Reshaping a minibinder against a DUF721 protein

The target was a DUF721 domain-containing protein from a Flavobacteriales bacterium, and the sequence used may be just one domain of it. The site lay near its N terminus, where a loop leads into helical stretches that mix oily, aromatic and charged side chains.

Target sequence: MKRDKNDMTLGEAIEYYLRSTKMYSRYQEQEVISNWNSVMGEAIARHTKDIQVRNSVLYVKLDSAVLRKELEMGREKVVRNLNSSVGFQVINTIKFI

The binder was an 80-residue protein with three helices.

Starting sequence: MSEEEEFLREFFEAIKAMDKKATKEEALEFLAGAGMKAFLELLEKREESGKKPLFSKEEIKETFAEAAKKLEEEIKKENS

The two are predicted to dock like this:
């Protein structure tokens, strides 16, 4: 860690630790929401009626019961993909409504 | 993107453009002092131009302290 961590710049370190704070989480949650369409694709976006984050949980309202069931089976991968799109672990799980 | 998010991105782009490499100890020193001061000065200049406040000073001080504490704890863990 020490030798490889000398590749980190001052700005990268500062950004990383500031992004781990509660204040910054509000803005990261908005980024997750704005990335939903691109991460999940047009077909899923078309069926998405509402999306919001509360307490690190992403709540997604879908107008298709079949799609909801399918996405619930892959919930953990969706969480991973969304967090990766922001570059930080922002949400812990998703609840489909 | 919100005005707050845009301000944060611009701040970090400026910081990243100014530095090459740093130790965690150097980053801690910056978070605990000069970095917070620079952030607050930029906010004050923005408010002087007539724009709405984006963050309270108390919120920013708490945020930088929170970040510094996390980094300090990581440094101690590595040195144990």
């Amino acid at each position: 860690m020490k030798r490889d961590k000398n590749d980190m710049t001052l700005g990268e370190a500062i950004e990383y630790y500031l992004r781990s704070t509660k204040m910054y989480s509000r803005y990261q949650e908005q980024e997750v929401i704005s990335n939903w369409n691109s991460v999940m694709g047009e077909a899923i976006a078309r069926h998405t009626k509402d999306i919001q984050v509360r307490n690190s949980v992403l709540y997604v309202k879908l107008d298709s019961a079949v799609l909801r069931k399918e996405l619930e089976m892959g919930r953990e991968k969706v969480v991973r993909n969304l967090n990766s799109s922001v570059g930080f672990q922002v949400i812990n799980t998703i609840k489909f409504i | 993107m919100s005005e707050e998010e845009e301000f944060l991105r611009e701040f970090f782009e400026a910081i990243k453009a100014m530095d090459k490499k740093a130790t965690k100890e150097e980053a801690l020193e910056f978070l605990a002092g000069a970095g917070m001061k620079a952030f607050l000065e930029l906010l004050e200049k923005r408010e002087e131009s007539g724009k709405k406040p984006l963050f309270s000073k108390e919120e920013i001080k708490e945020t930088f302290a929170e970040a510094a504490k996390k980094l300090e704890e990581e440094i101690k863990k590595e040195n144990s």

All structures and binding effects here were inferred by computation, and none was observed in an experiment. A script chose the swaps and applied them to the current lead, which at first was the starting binder. Swaps came in groups, so each outcome belongs to the whole group.

Design 1 put leucine in place of Ala22, isoleucine in place of Leu31 and tyrosine in place of Phe55. Ala22 had shared a backbone hydrogen bond with target Met8 and touched target Leu10. Leu31 had rested on the target's Ile14 and Leu18, and Phe55 on its Met23 and Tyr27. When these swaps were made, predicted binding went down sharply. The binder could not be placed reliably, leaving no new contacts to explain the loss.

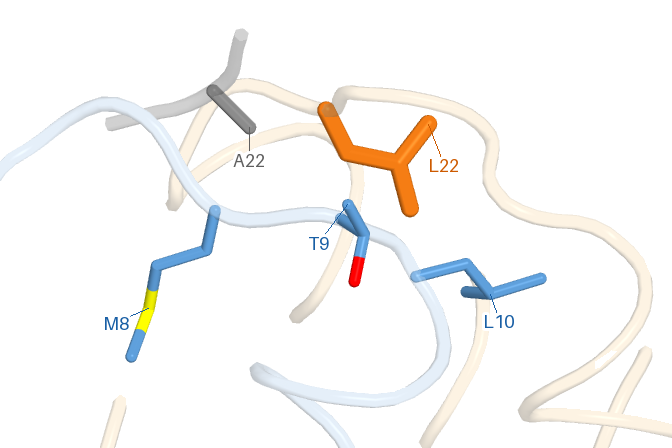
Leucine in place of binder Ala22 near target Met8, Thr9 and Leu10, with the old side chain gray, the new one orange and target residues blue. Each close-up shows one of several predicted models, with close polar atoms joined by dashes; some don't hold up in repeat predictions, and the text doesn't count them.

Design 2 put glutamine in place of Lys16 and asparagine in place of Glu66. Lys16 had formed a salt bridge with target Glu15, while Glu66 had touched target Thr21 and hydrogen-bonded to the backbone of target Lys22. Modelled binding under this pair was badly impaired. No dependable pose emerged, though neutral glutamine cannot keep a salt bridge, which may have contributed.

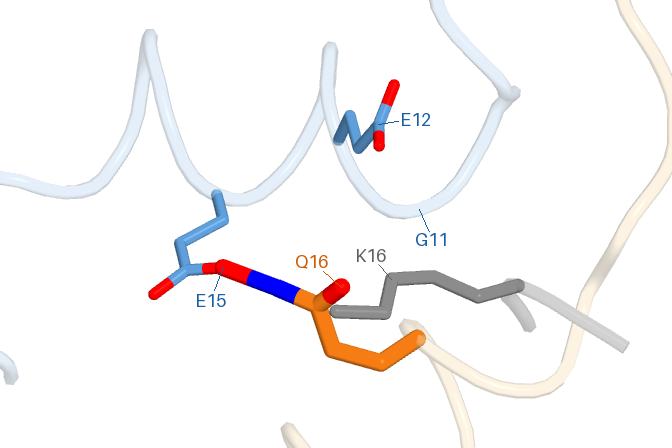
Glutamine in place of binder Lys16, near target Gly11, Glu12 and Glu15.

Design 3 put methionine in place of Ala22, tryptophan in place of Glu59 and tyrosine in place of Glu78. Ala22 had sat against target Met8 and Leu10, Glu59 had touched target Met23, and Glu78 had no steady partner. Should these swaps be made, the prediction ran, recognition would deteriorate greatly. The complex was too uncertain to reveal why.

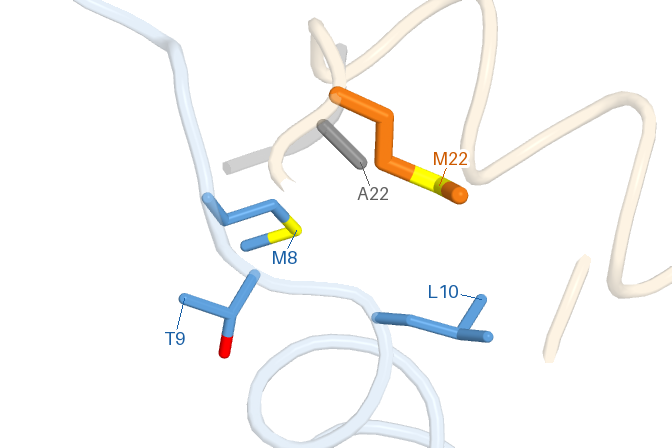
Methionine in place of binder Ala22, near target Met8, Thr9 and Leu10.

Design 4 put asparagine in place of Asp19, isoleucine in place of Lys24 and methionine in place of Lys70. The first two had only grazed target Thr9 and Tyr17, respectively, while Lys70 had hydrogen-bonded to the backbone of target Ser20. With these in place, computed binding fell. The pose was unresolved, but methionine's side chain cannot supply that hydrogen bond, which is one possible cost.

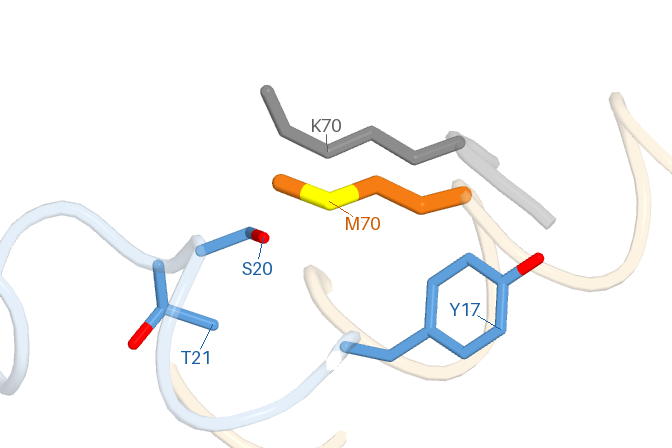
Methionine in place of binder Lys70, near target Tyr17, Ser20 and Thr21.

Design 5 put methionine in place of Ala22, beside target Met8 and Leu10, and valine in place of Leu71, which had leaned on target Tyr17. When both swaps were made, expected binding went down steeply. There was no trustworthy pose, so crowding at the binder's loop and a shorter reach toward the tyrosine remain guesses.

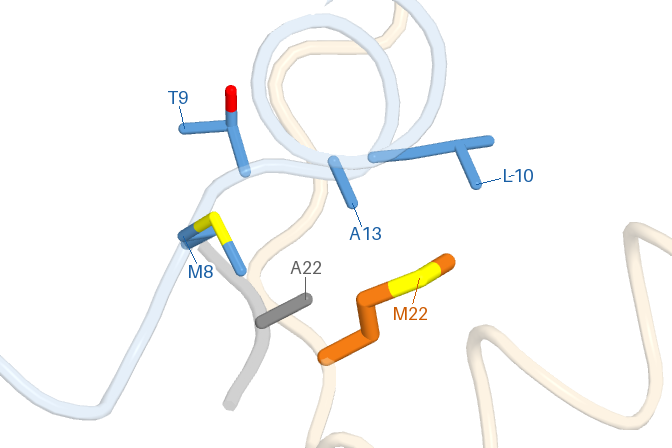
Methionine in place of binder Ala22, near target Met8, Thr9, Leu10 and Ala13.

Design 6 put tyrosine in place of Ala22, phenylalanine in place of Ala27 and tryptophan in place of Phe55. Ala22 had met target Met8 and Leu10, Ala27 had brushed target Leu10 and Ala13, and Phe55 had covered target Met23 and Tyr27. Predicted binding under these swaps was severely impaired. The binder found no clear position, perhaps because all three side chains had grown.

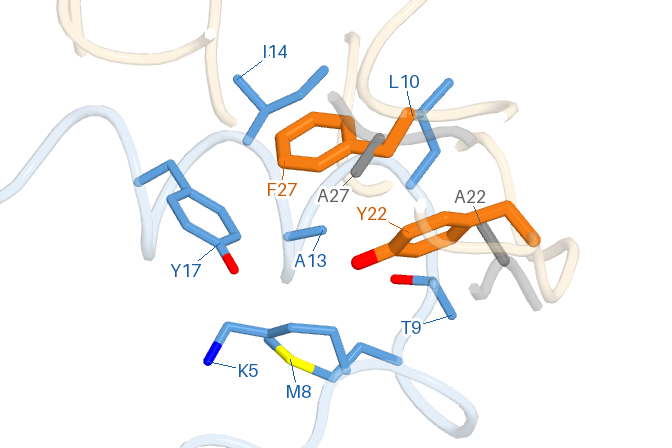
Tyrosine and phenylalanine in place of binder Ala22 and Ala27, with target residues including Met8, Leu10, Ala13 and Tyr17.

Design 7 put valine in place of Ala27, aspartate in place of Phe30 and proline in place of Glu66. Ala27 had lain near target Leu10 and Ala13, Phe30 against target Leu10 and Ile14, and Glu66 against target Thr21 and Lys22. Were these swaps made, recognition was expected to deteriorate greatly. No reliable contacts could be read, but a charge facing oily residues and a proline within a helix are both plausible liabilities.

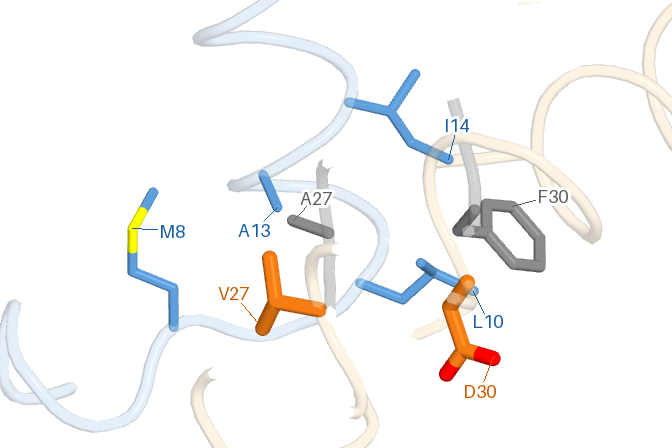
Valine and aspartate in place of binder Ala27 and Phe30, near target Met8, Leu10, Ala13 and Ile14.

Design 8 put proline in place of Glu59, serine in place of Ala67 and glycine in place of Glu78. Glu59 had touched target Met23, Ala67 had nestled against target Tyr17 and Leu18, and Glu78 had made no lasting contact. With these in place, modelled binding fell a long way, and the starting binder remained the current lead. The pose was uncertain, though all three replacements favor helices less and may have loosened the third helix.

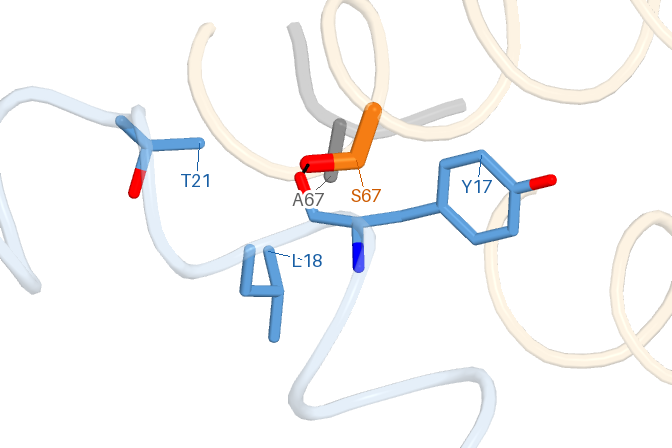
Serine in place of binder Ala67, near target Tyr17, Leu18 and Thr21.

Design 9 put leucine in place of Glu5 and glutamine in place of Met18. Glu5 had touched target Tyr27 while sitting near the like charge of target Glu31, and Met18 had no steady partner. When these swaps were made, predicted binding went up, and this became the current lead.

Leu5 lay against the target's Tyr27, Gln30 and Glu31, with a hydrogen bond from its backbone to Gln30. Binder Gln18 touched target Leu10 and paired backbones with target Gly11. Binder Ser2 gained a hydrogen bond to target Gln30, and binder Glu4 traded target Tyr27 for a salt bridge with target Arg26. Target Met23 picked up binder Leu8 while losing binder Glu59 and Ile60. Relief of the charge repulsion probably helped, although the new loop contacts could matter as much.

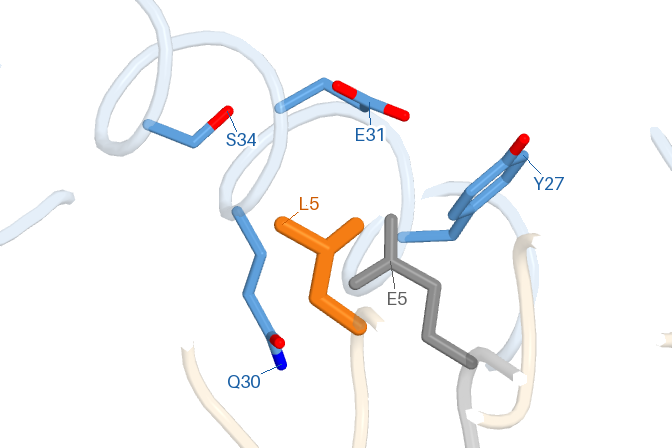
Leucine in place of binder Glu5, near target Tyr27, Gln30, Glu31 and Ser34.

Design 10 put valine in place of Ala27, phenylalanine in place of Leu31 and tyrosine in place of Phe64. Ala27 had skimmed target Leu10 and Ala13, Leu31 had touched target Ile14 and Leu18, and Phe64 had shared that leucine. Computed binding under these swaps was impaired. Val27 reached target Ala13 and Tyr17, and Phe31 added that tyrosine to the old contacts, but Tyr64 held nothing steadily. Binder Gln18 gained a bond to target Thr9, while the recent gains at binder Ser2, Glu4 and Leu8 vanished. Extra bulk in the middle may have shifted the first helix.

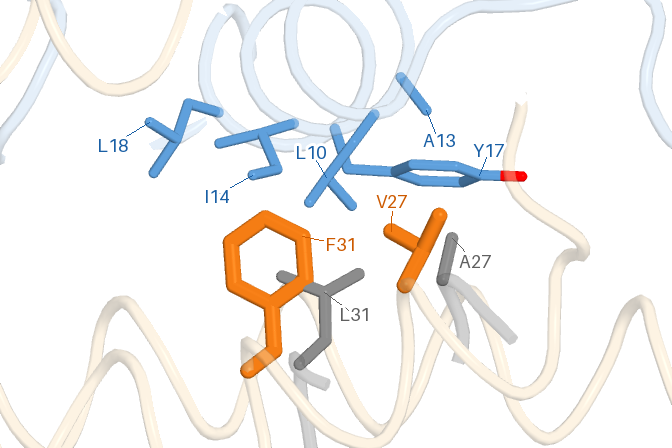
Phenylalanine and valine in place of binder Leu31 and Ala27, near target Leu10, Ala13, Ile14, Tyr17 and Leu18.

Design 11 put lysine in place of Arg9, phenylalanine in place of Leu54 and methionine in place of Phe55. Arg9 had touched the target's Tyr27, formed a salt bridge with its Glu31 and hydrogen-bonded to its Ser34. Leu54 had grazed target Arg26, and Phe55 had rested on target Met23 and Arg26. Should these swaps be made, recognition was predicted to deteriorate severely. No firm pose resulted. Lysine keeps the charge but may not serve several partners as arginine's broad tip can.

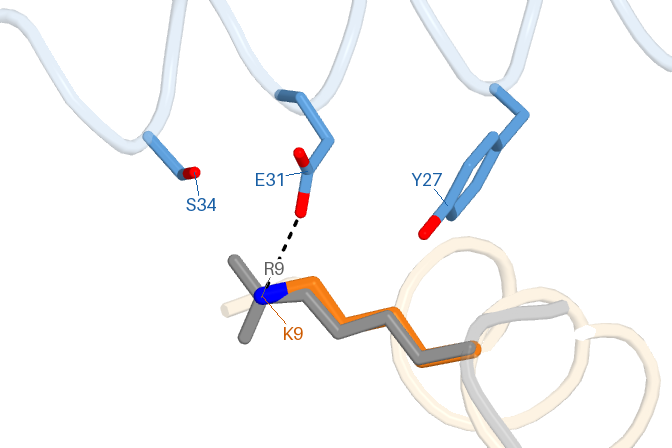
Lysine in place of binder Arg9, near target Tyr27, Glu31 and Ser34.

Design 12 put leucine in place of Glu4 and asparagine in place of Ile15. Glu4 had made polar bonds to target Arg26 and Gln30, and Ile15 had covered target Gly11 and Ile14. With this pair in place, expected binding fell sharply. The binder's position was unclear, but the chemistry suggests two mismatches: an oily group facing polar partners, and a polar group facing an oily patch.

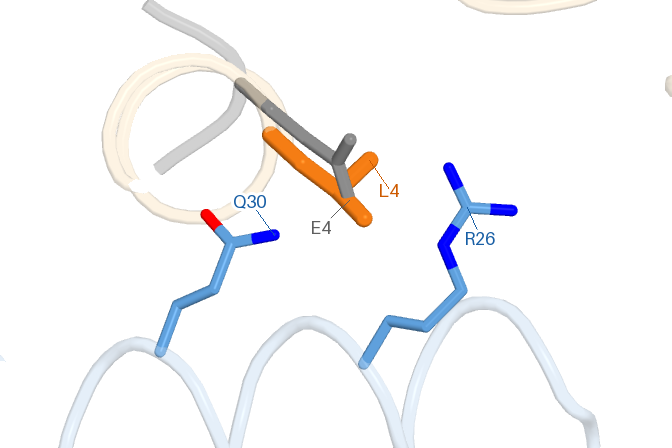
Leucine in place of binder Glu4, with the variant laid onto the earlier pose near target Arg26 and Gln30.

Design 13 put histidine in place of Ser2, alanine in place of Glu4 and asparagine in place of Ala22. Ser2 and Glu4 had both bonded to target Gln30, Glu4 had also paired with target Arg26, and Ala22 had contacted target Asn6, Met8 and Leu10. When these swaps were made, modelled binding went down. His2 only brushed target Glu31, Ala4 touched target Tyr27, and Asn22 met target Thr9 without the old backbone bonds. Binder Leu5 and Leu8 shifted toward target Tyr24. Losing polar anchors at both ends of the site probably let the binder slide.

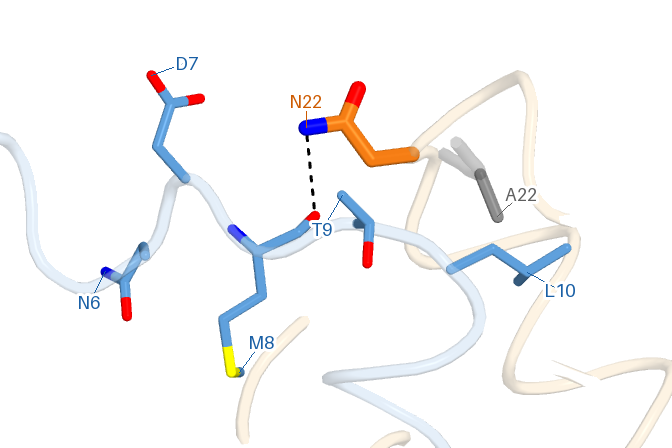
Asparagine in place of binder Ala22, near target Asn6 through Leu10.

Design 14 put valine in place of Lys20, alanine in place of Phe30 and histidine in place of Lys70. Lys20 had paired backbones with target Leu10, Phe30 had touched target Leu10 and Ile14, and Lys70 by now rested on target Tyr17. Predicted binding under these swaps was improved, making this the current lead. Val20 kept the backbone bond, His70 kept the tyrosine, and Ala30 retained only target Ile14. These contacts do not explain the gain.

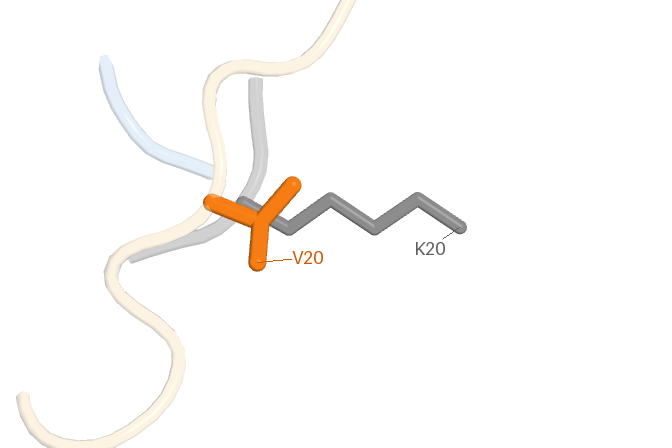
Valine in place of binder Lys20, with no target residue near enough to be drawn.

Design 15 put methionine in place of Ala22, valine in place of Leu71 and isoleucine in place of Glu72. Ala22 had held target Met8 and Leu10, Leu71 had touched target Tyr17, and Glu72 had no regular partner. Were these swaps made, computed recognition would deteriorate greatly. Contacts at all three positions stayed the same, but distant binder Glu4 left target Arg26 and Gln30 for Tyr27, and binder Met1 and Leu5 picked up target Glu31 and Tyr24, respectively. The swaps may have tilted the binder, with the cost paid at the far end.

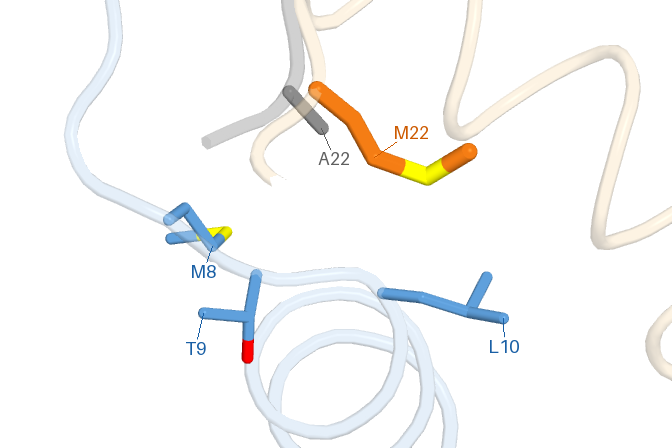
Methionine in place of binder Ala22, with the old binder laid onto the new pose near target Met8, Thr9 and Leu10.

Design 16 put methionine in place of Leu8, arginine in place of Lys16 and leucine in place of Glu66. Leu8 had lain against target Met23 and Tyr27. In the current lead, Lys16 only grazed target Glu15, and Glu66 hardly reached target Ser20 and Thr21. With these in place, predicted binding rose, and all three were carried forward. Binder Met8 kept both partners, Arg16 formed a salt bridge with target Glu15, and Leu66 made no steady contact. Binder Glu59 lost a salt bridge to target Arg26, and binder His70 left target Tyr17. Arginine's reach is a plausible source of the gain, though methionine's flexibility may also have helped.

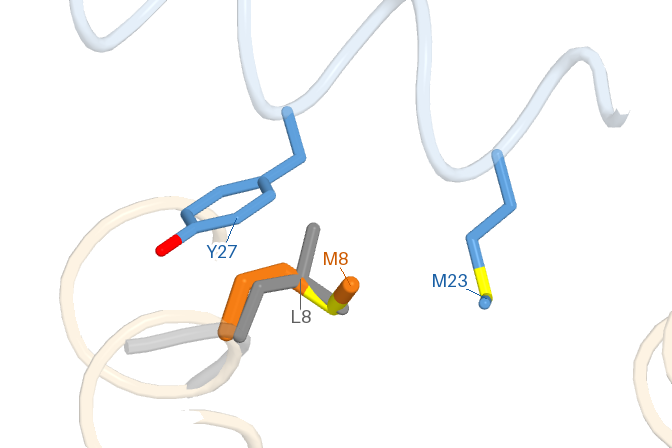
Methionine in place of binder Leu8, near target Met23 and Tyr27.

Design 17 put tyrosine in place of binder Met8, leucine in place of Phe12 and asparagine in place of Glu74. The methionine had touched target Met23 and Tyr27, Phe12 had spanned target Glu15, Leu18, Tyr24 and Tyr27, and Glu74 had both leaned on and hydrogen-bonded to target Tyr17. When these swaps were made, expected binding went down steeply. Tyr8 added target Arg26 and a bond to the backbone of target Met23, but Leu12 ceded target Leu18 to binder Phe11, and Asn74 kept only its hydrogen bond. Binder Glu4 and Leu5 lost their hydrogen bonds to target Gln30. Thinner packing and a displaced first helix may have outweighed the additions.

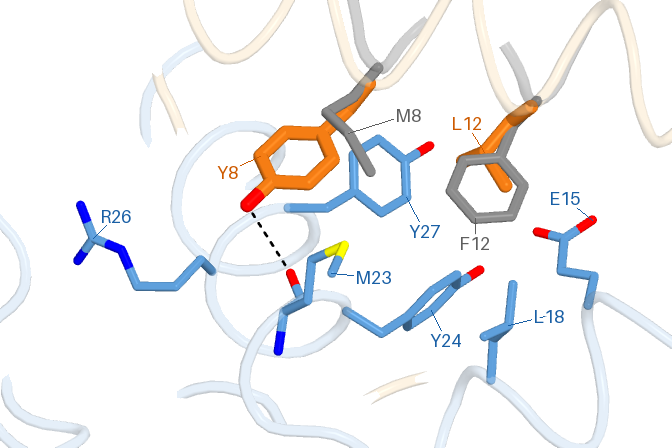
Leucine and tyrosine in place of binder Phe12 and Met8, near target Glu15, Leu18, Met23, Tyr24, Arg26 and Tyr27.

The best overall was design 16, which combined its own swaps with those of designs 9 and 14. Its predicted binding was far better than the starting binder's, and its interface was modelled with confidence.

Final sequence: MSEELEFMREFFEAIRAQDVKATKEEALEALAGAGMKAFLELLEKREESGKKPLFSKEEIKETFALAAKHLEEEIKKENS

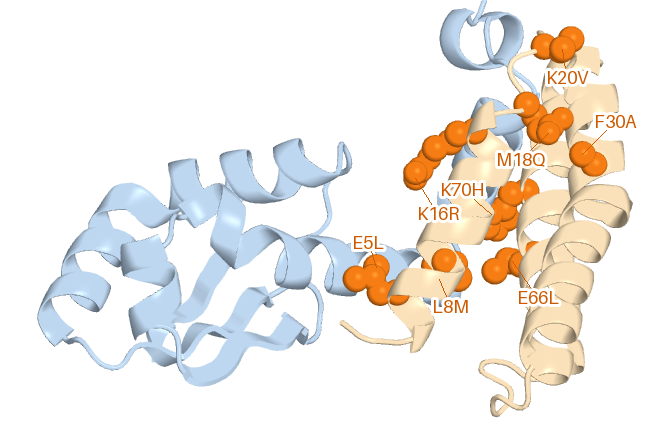
The whole final complex, with the target pale blue, the binder pale orange and side chains that differ from the start as orange spheres.

For this target, the predictions favor an oily center with polar anchors around it. In the center, binder Phe12, Ile15, Leu31, Phe64, Ala67 and Leu71 covered the target's Ile14, Tyr17 and Leu18, while binder Leu5, Met8, Phe39 and Phe55 covered its Met23 and Tyr27. Around that, they favor glutamate at binder position 4 for target Arg26 and Gln30, arginines at 9 and 16 for target Glu31 and Glu15, and hydrogen-bonding side chains at 2 and 74 for target Gln30 and Tyr17. The binder's loop from 18 to 22 gripped mainly through its backbone, and alanine looks safest at 22, since every design with something larger there fared worse.

Although no swap was tested alone, the predictions argue against a negative charge near target Glu31, polar groups facing target Ile14, added bulk at binder positions 27 and 31, and prolines in the third helix. They also favor watching the whole interface, because several designs kept or added local contacts while losing their hold on target Arg26 or Gln30.